Substitutions in a minibinder against a DUF600 family protein

The target was a DUF600 family protein from Gammaproteobacteria.

Target sequence: MSFDEIYLSIAGNMLENIQSKDWITSHIDVEYYGEDALEMGGGFTTKDNLFTSFKFRKFDRRIINDFHRLHQMTIENNFSKWNRAKFTLEPTGKFNMEFEWDQALFDEVERLNNE

Starting binder sequence: QSFVDEAMERYGVDFDAFRRFLRYLEEKVRGNPELEEAFRPLVEAVLKDEDFDPAMIGSAVKAKGKNPKIVLRIFKKKYADRPEVQRVLDRLLQ

This is the structural model for those sequences.
């Protein structure tokens, strides 16, 4: 599965979980704790600037595998490491993926693993 | 039937690894009435939270002896505005 196929899989999952016709932007934020766990937040904003969080229990669970595979492919292709991601999707189908390395998050995870 | 089992049925959460993880935590607070009382709102907060799917931490809960603290750290962040929940999480992280 290519990066583009993963991005489309994520976007499709988000589109199935936006119940409003008036949405203007959406996003998923991911914190990656290593191969054992990730944490997701996010939702969509409507024209009246109200934010509605995603009910991730209603997502197709592939969303979890999508981000794990994305992280694995980052390593396999020697791209810059990340432990935070933000996937943004607009009604036009335009999307963006941003990756970040948060050293404080890494240090906390390392500390917990060594206790 | 344990409180964890009843709560999981009430909120419709069916994930065996997470059930076993929550029962593990329930055992760790046994014998401390203050922690046992505080454990209940933690379980309810997590199970009620539709923004959270236990499968997100599925590997961590399956290997609970290795990574229970990662899951507890996630819960501390998610439920920062719940003082009773924070108290039991702090004790479990020690």
């Amino acid at each position: 599965m290519s990066f583009d196929e993963i991005y489309l899989s994520i976007a499709g999952n988000m589109l199935e979980n936006i119940q409003s016709k008036d949405w203007i932007t959406s996003h998923i934020d991911v914190e990656y704790y290593g191969e054992d766990a990730l944490e997701m937040g996010g939702g969509f904003t409507t024209k009246d600037n109200l934010f509605t969080s995603f009910k991730f229990r209603k997502f197709d669970r592939r969303i979890i595998n999508d981000f794990h595979r994305l992280h694995q492919m980052t390593i396999e292709n020697n791209f810059s490491k990340w432990n935070r991601a933000k996937f943004t999707l607009e009604p036009t189908g335009k999307f963006n993926m941003e990756f970040e390395w948060d050293q404080a998050l890494f240090d906390e995870v390392e500390r917990l693993n060594n206790e | 039937q344990s409180f964890v089992d009843e709560a999981m049925e009430r909120y419709g959460v069916d994930f065996d690894a997470f059930r076993r993880f929550l029962r593990y935590l329930e055992e760790k607070v046994r014998g401390n009435p203050e922690l046992e009382e505080a454990f209940r709102p933690l379980v309810e907060a997590v199970l009620k939270d539709e923004d959270f799917d236990p499968a997100m931490i599925g590997s961590a809960v399956k290997a609970k002896g290795k990574n229970p603290k990662i899951v507890l750290r996630i819960f501390k962040k998610k439920y920062a505005d719940r003082p009773e929940v924070q108290r039991v999480l702090d004790r479990l992280l020690q």

All structures and binding effects described here came from computation rather than measurement.

1. Changing the binder's glutamate 50 to tryptophan, phenylalanine 52 to methionine and lysine 77 to arginine gave a large predicted loss against the starting design, which remained the baseline. Glu50 had formed a salt bridge with target Lys55, the Phe52 backbone had hydrogen-bonded to target Arg57, and Lys77 had paired with target Glu31 near the like-charged Arg84. The variant could not be placed reliably, so its contacts offered no explanation.

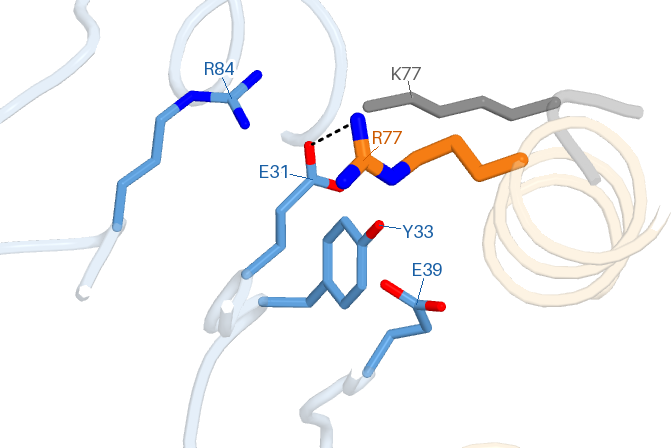
Lysine 77 to arginine, with the old side chain in gray, the new one in orange, and target Glu31, Tyr33, Glu39 and Arg84 in blue. Dashes in these pictures mark polar contacts in a single prediction; some don't hold up in repeat predictions, and the text doesn't count them.

2. The substitution of methionine 56 to aspartate was predicted to destabilize the complex and was not kept. Met56 had rested against target Met40, Phe56 and Ile64 and shared a backbone hydrogen bond with target Leu38. Aspartate touched Leu38 and Ile64 but lost that bond and the other packing. A short, charged side chain probably suited this hydrophobic patch poorly.

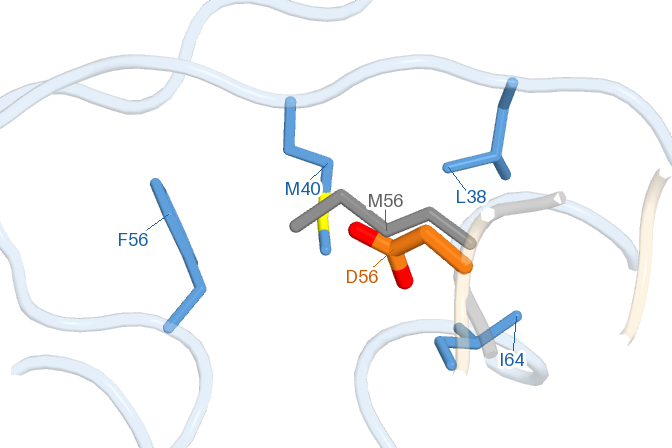
Methionine 56 to aspartate, with target Leu38, Met40, Phe56 and Ile64.

3. Glutamate 50 to lysine, lysine 69 to valine and leucine 93 to threonine together made a far poorer predicted binder, and the baseline stood. No dependable binding arrangement emerged. Charge reversal beside target Lys55 may have contributed, as may removal of binder Lys69, which had lain against target Leu112 and paired with Glu115. Binder Leu93 had made no consistent contact.

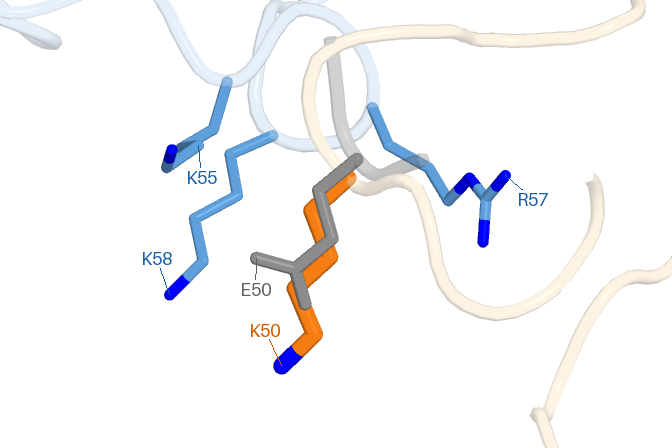
Glutamate 50 to lysine, with target Lys55, Arg57 and Lys58.

4. With leucine 47 to asparagine and isoleucine 74 to valine, the modelled interface deteriorated sharply, and both were dropped. Leu47 had bonded to target Arg57 through its backbone, while Ile74 had leaned on target Tyr33. Asparagine is a poor helix former and valine offers less surface to an aromatic ring, but the variant's placement was too uncertain to confirm either explanation.

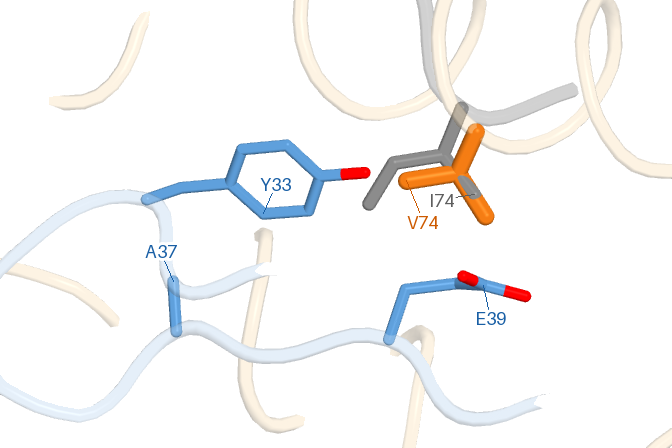
Isoleucine 74 to valine, with target Tyr33, Ala37 and Glu39.

5. The combination of phenylalanine 52 to valine, serine 59 to alanine and leucine 93 to phenylalanine was expected to hurt binding and was set aside. Val52 preserved the backbone bond to target Arg57, and Phe93 found no regular partner. Ala59 lost serine's contact with target Asp36, and binder Asp51 lost its hydrogen bond to target Ser53. No single substitution could be held responsible.

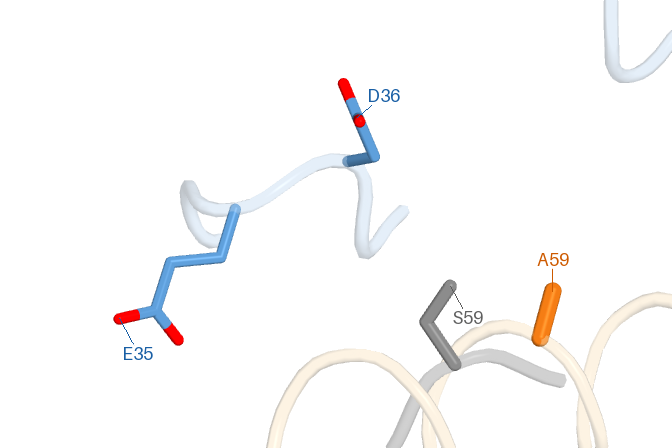
Serine 59 to alanine, with target Glu35 and Asp36.

6. Asparagine 67 to aspartate with lysine 78 to methionine brought a large predicted loss, leaving the baseline in place. Asn67 had only grazed target Asn113, whereas Lys78 had formed a salt bridge with target Glu39. Both substitutions made the binder more negative opposite an acidic surface, a plausible cause, although there was no trustworthy model of the complex to inspect.

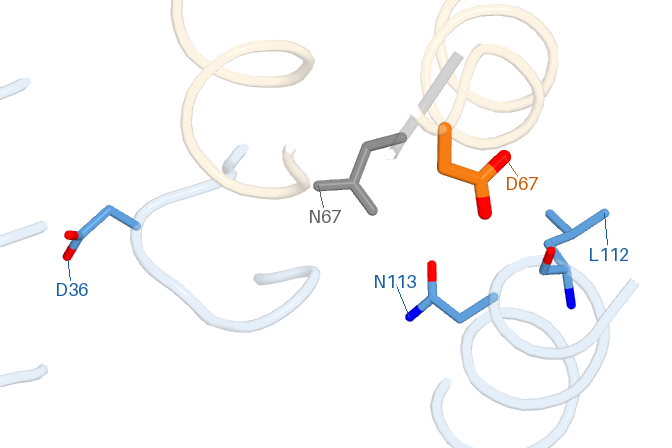
Asparagine 67 to aspartate, with target Asp36, Leu112 and Asn113.

7. The substitution of aspartate 51 to serine was predicted to stabilize the complex, and this variant became the baseline. Serine gave up the hydrogen bond to target Ser53 and only brushed target Met40, Phe54, Lys55 and Phe56. Its binder neighbor Glu50, however, gained a salt bridge with target Lys58. Removing a charge from this acidic binder loop may have let it settle more favorably.

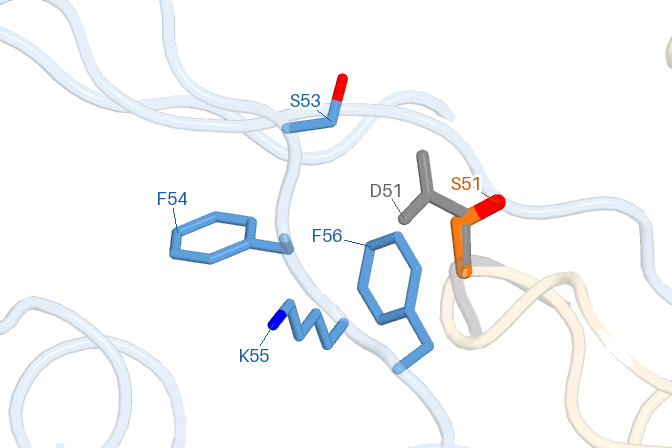
Aspartate 51 to serine, with target Ser53, Phe54, Lys55 and Phe56.

8. With alanine 55 to glutamate and lysine 78 to arginine, the modelled interface improved, and both joined the baseline. Glu55 lay against target Arg61 as alanine had, now bringing a complementary charge. Arg78 kept the packing and salt bridge with target Glu39 and added a hydrogen bond to the backbone of target Met40. Arginine's broad guanidinium group can serve several partners at once, though either substitution could have supplied the gain.

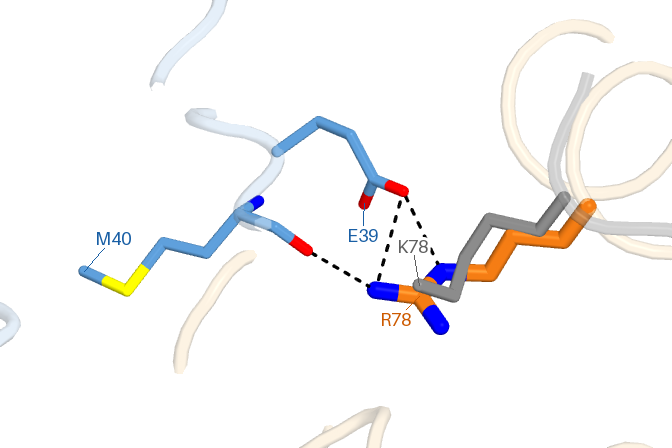
Lysine 78 to arginine, with target Glu39 and Met40.

9. Glutamate 50 to tryptophan, lysine 77 to arginine and arginine 78 to asparagine were together expected to hurt binding severely, and none was retained. They removed the charges that had paired with target Lys55 and Glu39 and altered the partner of target Glu31. The binder's position became uncertain, as in variant 1, which shared the substitutions at 50 and 77; neither had been tested alone.

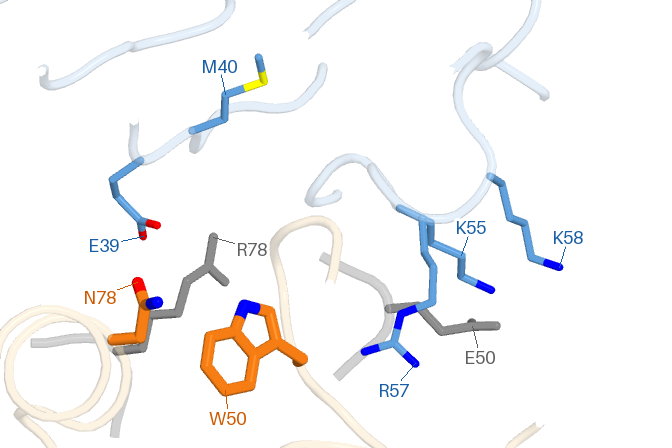
Glutamate 50 to tryptophan and arginine 78 to asparagine, overlaid on the earlier design's pose, with target Glu39, Met40, Lys55, Arg57 and Lys58.

10. Changing glutamate 50 to methionine and isoleucine 74 to methionine left predicted binding about the same, so the baseline stayed. Met50 lost the salt bridge but lay along target Lys55, Arg57 and Lys58, keeping the backbone bonds to Phe56 and Arg57. Met74 maintained contact with target Tyr33 and also reached Glu39. A charge at binder position 50 thus appeared dispensable here, perhaps because added packing compensated.

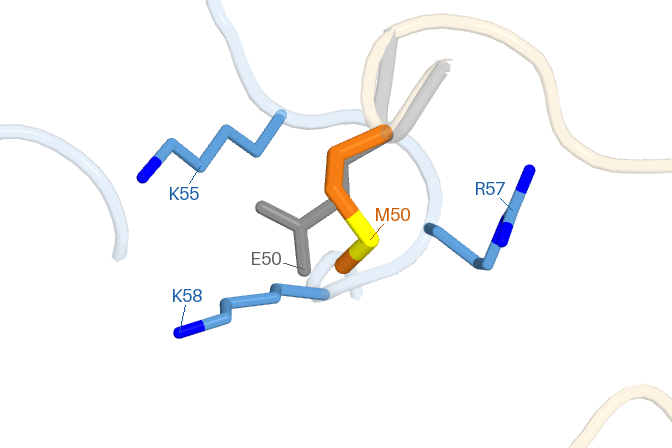
Glutamate 50 to methionine, with target Lys55, Arg57 and Lys58.

11. Arginine 78 to isoleucine made a poorer predicted binder, and arginine was retained. Isoleucine still touched target Glu39 but could form neither the salt bridge with it nor the hydrogen bond to the target Met40 backbone. Elsewhere, binder Glu55 gained a salt bridge with target Arg61, while binder Lys69 slipped off target Leu112. This isolated substitution suggested that position 78 needed polar interactions as well as bulk.

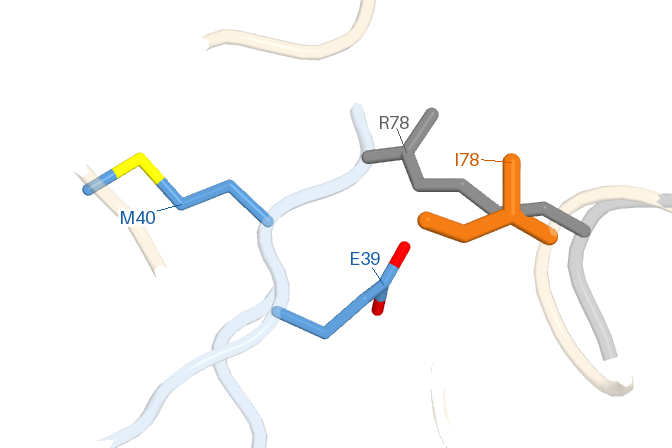
Arginine 78 to isoleucine, with target Glu39 and Met40.

12. Phenylalanine 15 to serine was predicted to be neutral and was not adopted. Neither side chain at this binder loop position made lasting contact with the target, consistent with the ring contributing little to recognition.

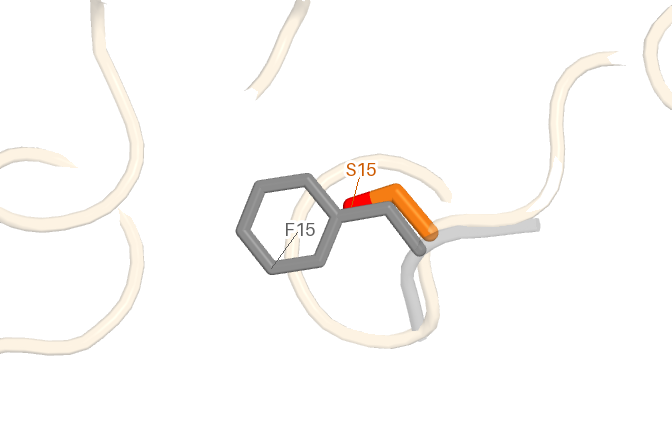
Phenylalanine 15 to serine, with no target residue near enough to be drawn.

13. Leucine 47 to tyrosine, methionine 56 to proline and isoleucine 57 to glutamine were predicted to destabilize the complex greatly and were discarded. Tyr47 kept the backbone bond to target Arg57. Pro56, which has no amide hydrogen to donate, lost the backbone bond to target Leu38 and the packing against Met40 and Phe56, touching Leu38 and Ile64 instead. Gln57 exchanged nonpolar contact with target Ala37 for a hydrogen bond to the Leu38 backbone. The resemblance to variant 2 implicated position 56 without isolating it.

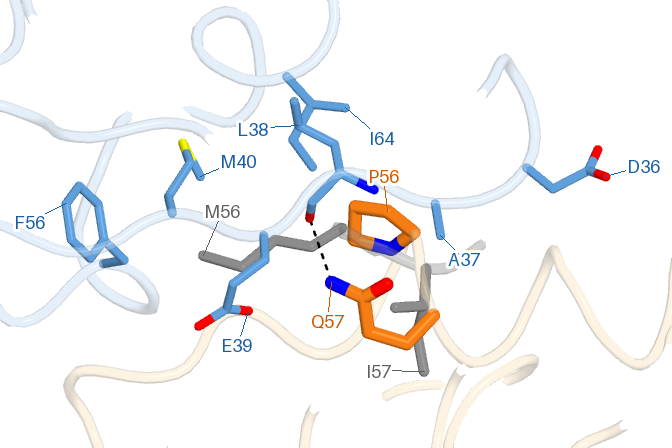
Methionine 56 to proline and isoleucine 57 to glutamine, with target Asp36 through Met40, Phe56 and Ile64.

14. Valine 4 to isoleucine, phenylalanine 15 to asparagine and isoleucine 57 to valine produced a predicted gain, and all three entered the baseline. Binder positions 4 and 15 had no persistent target contact before or after. The smaller Val57 still sat against target Ala37, and binder Glu55 gained a salt bridge with target Arg61. Valine may have allowed its helix to seat better, but the credit belonged to the set.

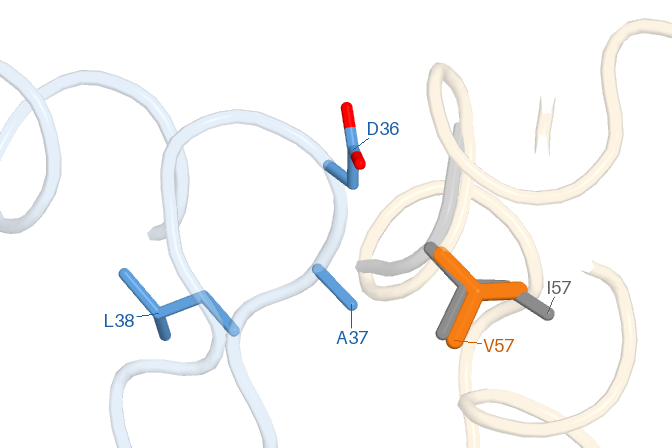
Isoleucine 57 to valine, with target Asp36, Ala37 and Leu38.

15. Glutamine 1 to methionine with leucine 47 to alanine gave no clear predicted change, and the baseline was kept. The binder's first residue remained uninvolved, and Ala47 preserved the backbone bond to target Arg57. Binder Asp53 and Glu55 lost their salt bridges with target Arg61 at no evident cost, which cautioned against explaining variant 14 by that pairing alone.

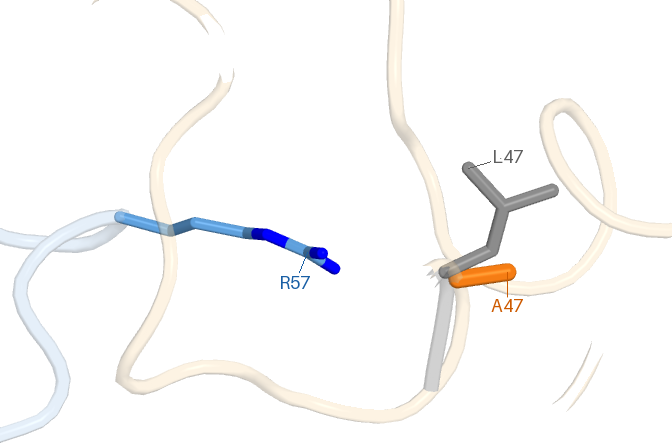
Leucine 47 to alanine, with target Arg57.

16. On its own, leucine 47 to alanine was expected neither to help nor to hurt, and it was not carried forward. The bond to target Arg57 survived, presumably because it used only the binder's main chain. Binder Asn67 gained a hydrogen bond to the target Glu115 backbone, while binder Asp53 and Glu55 lost, respectively, packing against target Arg57 and the salt bridge with target Arg61.

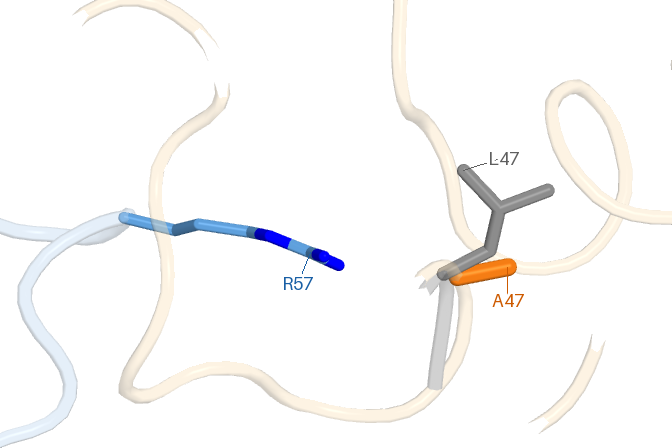
Leucine 47 to alanine, beside target Arg57.

17. After leucine 93 to methionine, the modelled interface was about as favorable as before, and leucine stayed. Both side chains, in the binder's last helix, merely skimmed target Leu112. Binder Met56 picked up packing against target Leu38 and binder Asp53 lost its salt bridge with target Arg61, with no apparent net effect.

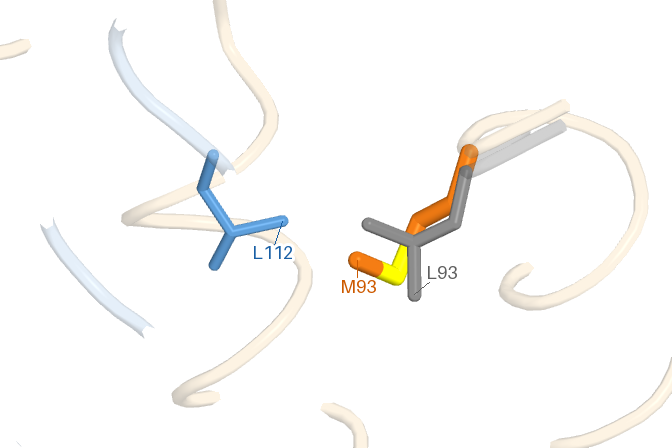
Leucine 93 to methionine, with target Leu112.

18. Alanine 7 to glutamine with leucine 47 to alanine yielded a comparable predicted binder that did not replace the baseline. Position 7, in the binder's first helix, did not engage the target with either residue. Ala47 again held target Arg57 through its backbone, and the same contacts lapsed as in variant 16.

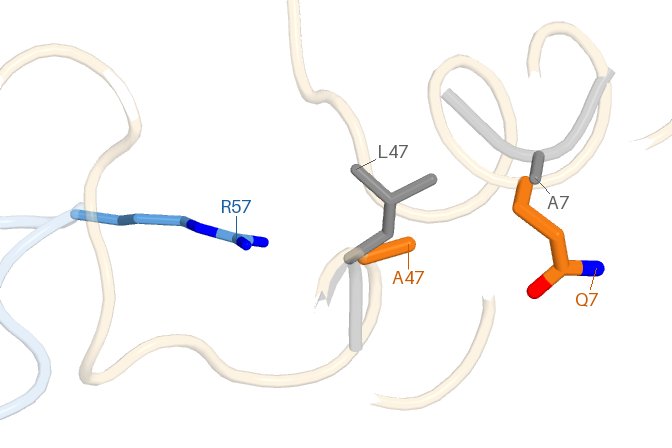
Leucine 47 to alanine and alanine 7 to glutamine, with target Arg57.

19. Tyrosine 24 to arginine with leucine 47 to alanine left predicted binding essentially unchanged, and neither was adopted. The new charge in the binder's second helix found no stable target partner, nor had tyrosine. Ala47 kept its backbone bond to target Arg57, and binder Met56 added packing against target Leu38 without evident benefit.

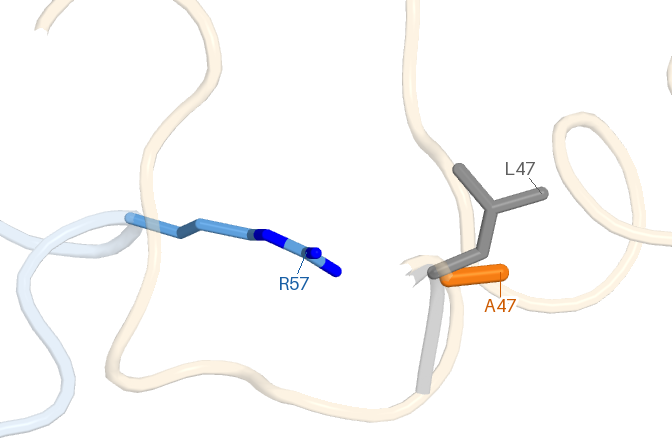
Leucine 47 to alanine, shown with target Arg57.

The best design overall was variant 14, a far better predicted binder than the starting design, with a confidently modelled interface. It carried valine 4 to isoleucine, phenylalanine 15 to asparagine, aspartate 51 to serine, alanine 55 to glutamate, isoleucine 57 to valine and lysine 78 to arginine.

Final binder sequence: QSFIDEAMERYGVDNDAFRRFLRYLEEKVRGNPELEEAFRPLVEAVLKDESFDPEMVGSAVKAKGKNPKIVLRIFKKRYADRPEVQRVLDRLLQ

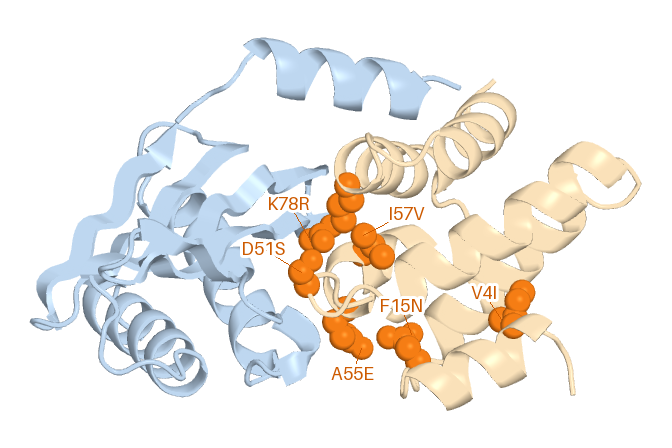
The final complex, with the target in pale blue, the binder in pale orange and the side chains that differ from the start as orange spheres.

The predictions favored a binder that combined backbone hydrogen bonds with hydrophobic packing and complementary charges. In the binder's fourth helix, Met56 and Ala60 bonded to the backbones of target Leu38 and Asp36. The preferred side chains there were a long, nonpolar methionine at 56 against target Met40 and Phe56, a compact hydrophobic residue at 57 against target Ala37 and, less certainly, glutamate at 55 beside target Arg61. In the fifth helix, the predictions favored arginine at 78, reaching target Glu39 and the Met40 backbone. Binder Ile70 and Ile74 covered target Tyr33, while binder Lys69, Arg73 and Lys77 paired with target Glu115, Glu108 and Glu31, although none of these was tested alone.

Binder residues 46 to 52 held target Arg57 mainly through their backbone. Serine was preferred to aspartate at 51, alanine was tolerated at 47, and methionine was tolerated at 50 alongside methionine at 74. The predictions argued most directly against aspartate at 56 and isoleucine at 78. On the weaker evidence of combined substitutions, they also discouraged proline at 56, tryptophan or lysine at 50, and removing positive charge from the helix that faced the target's glutamates.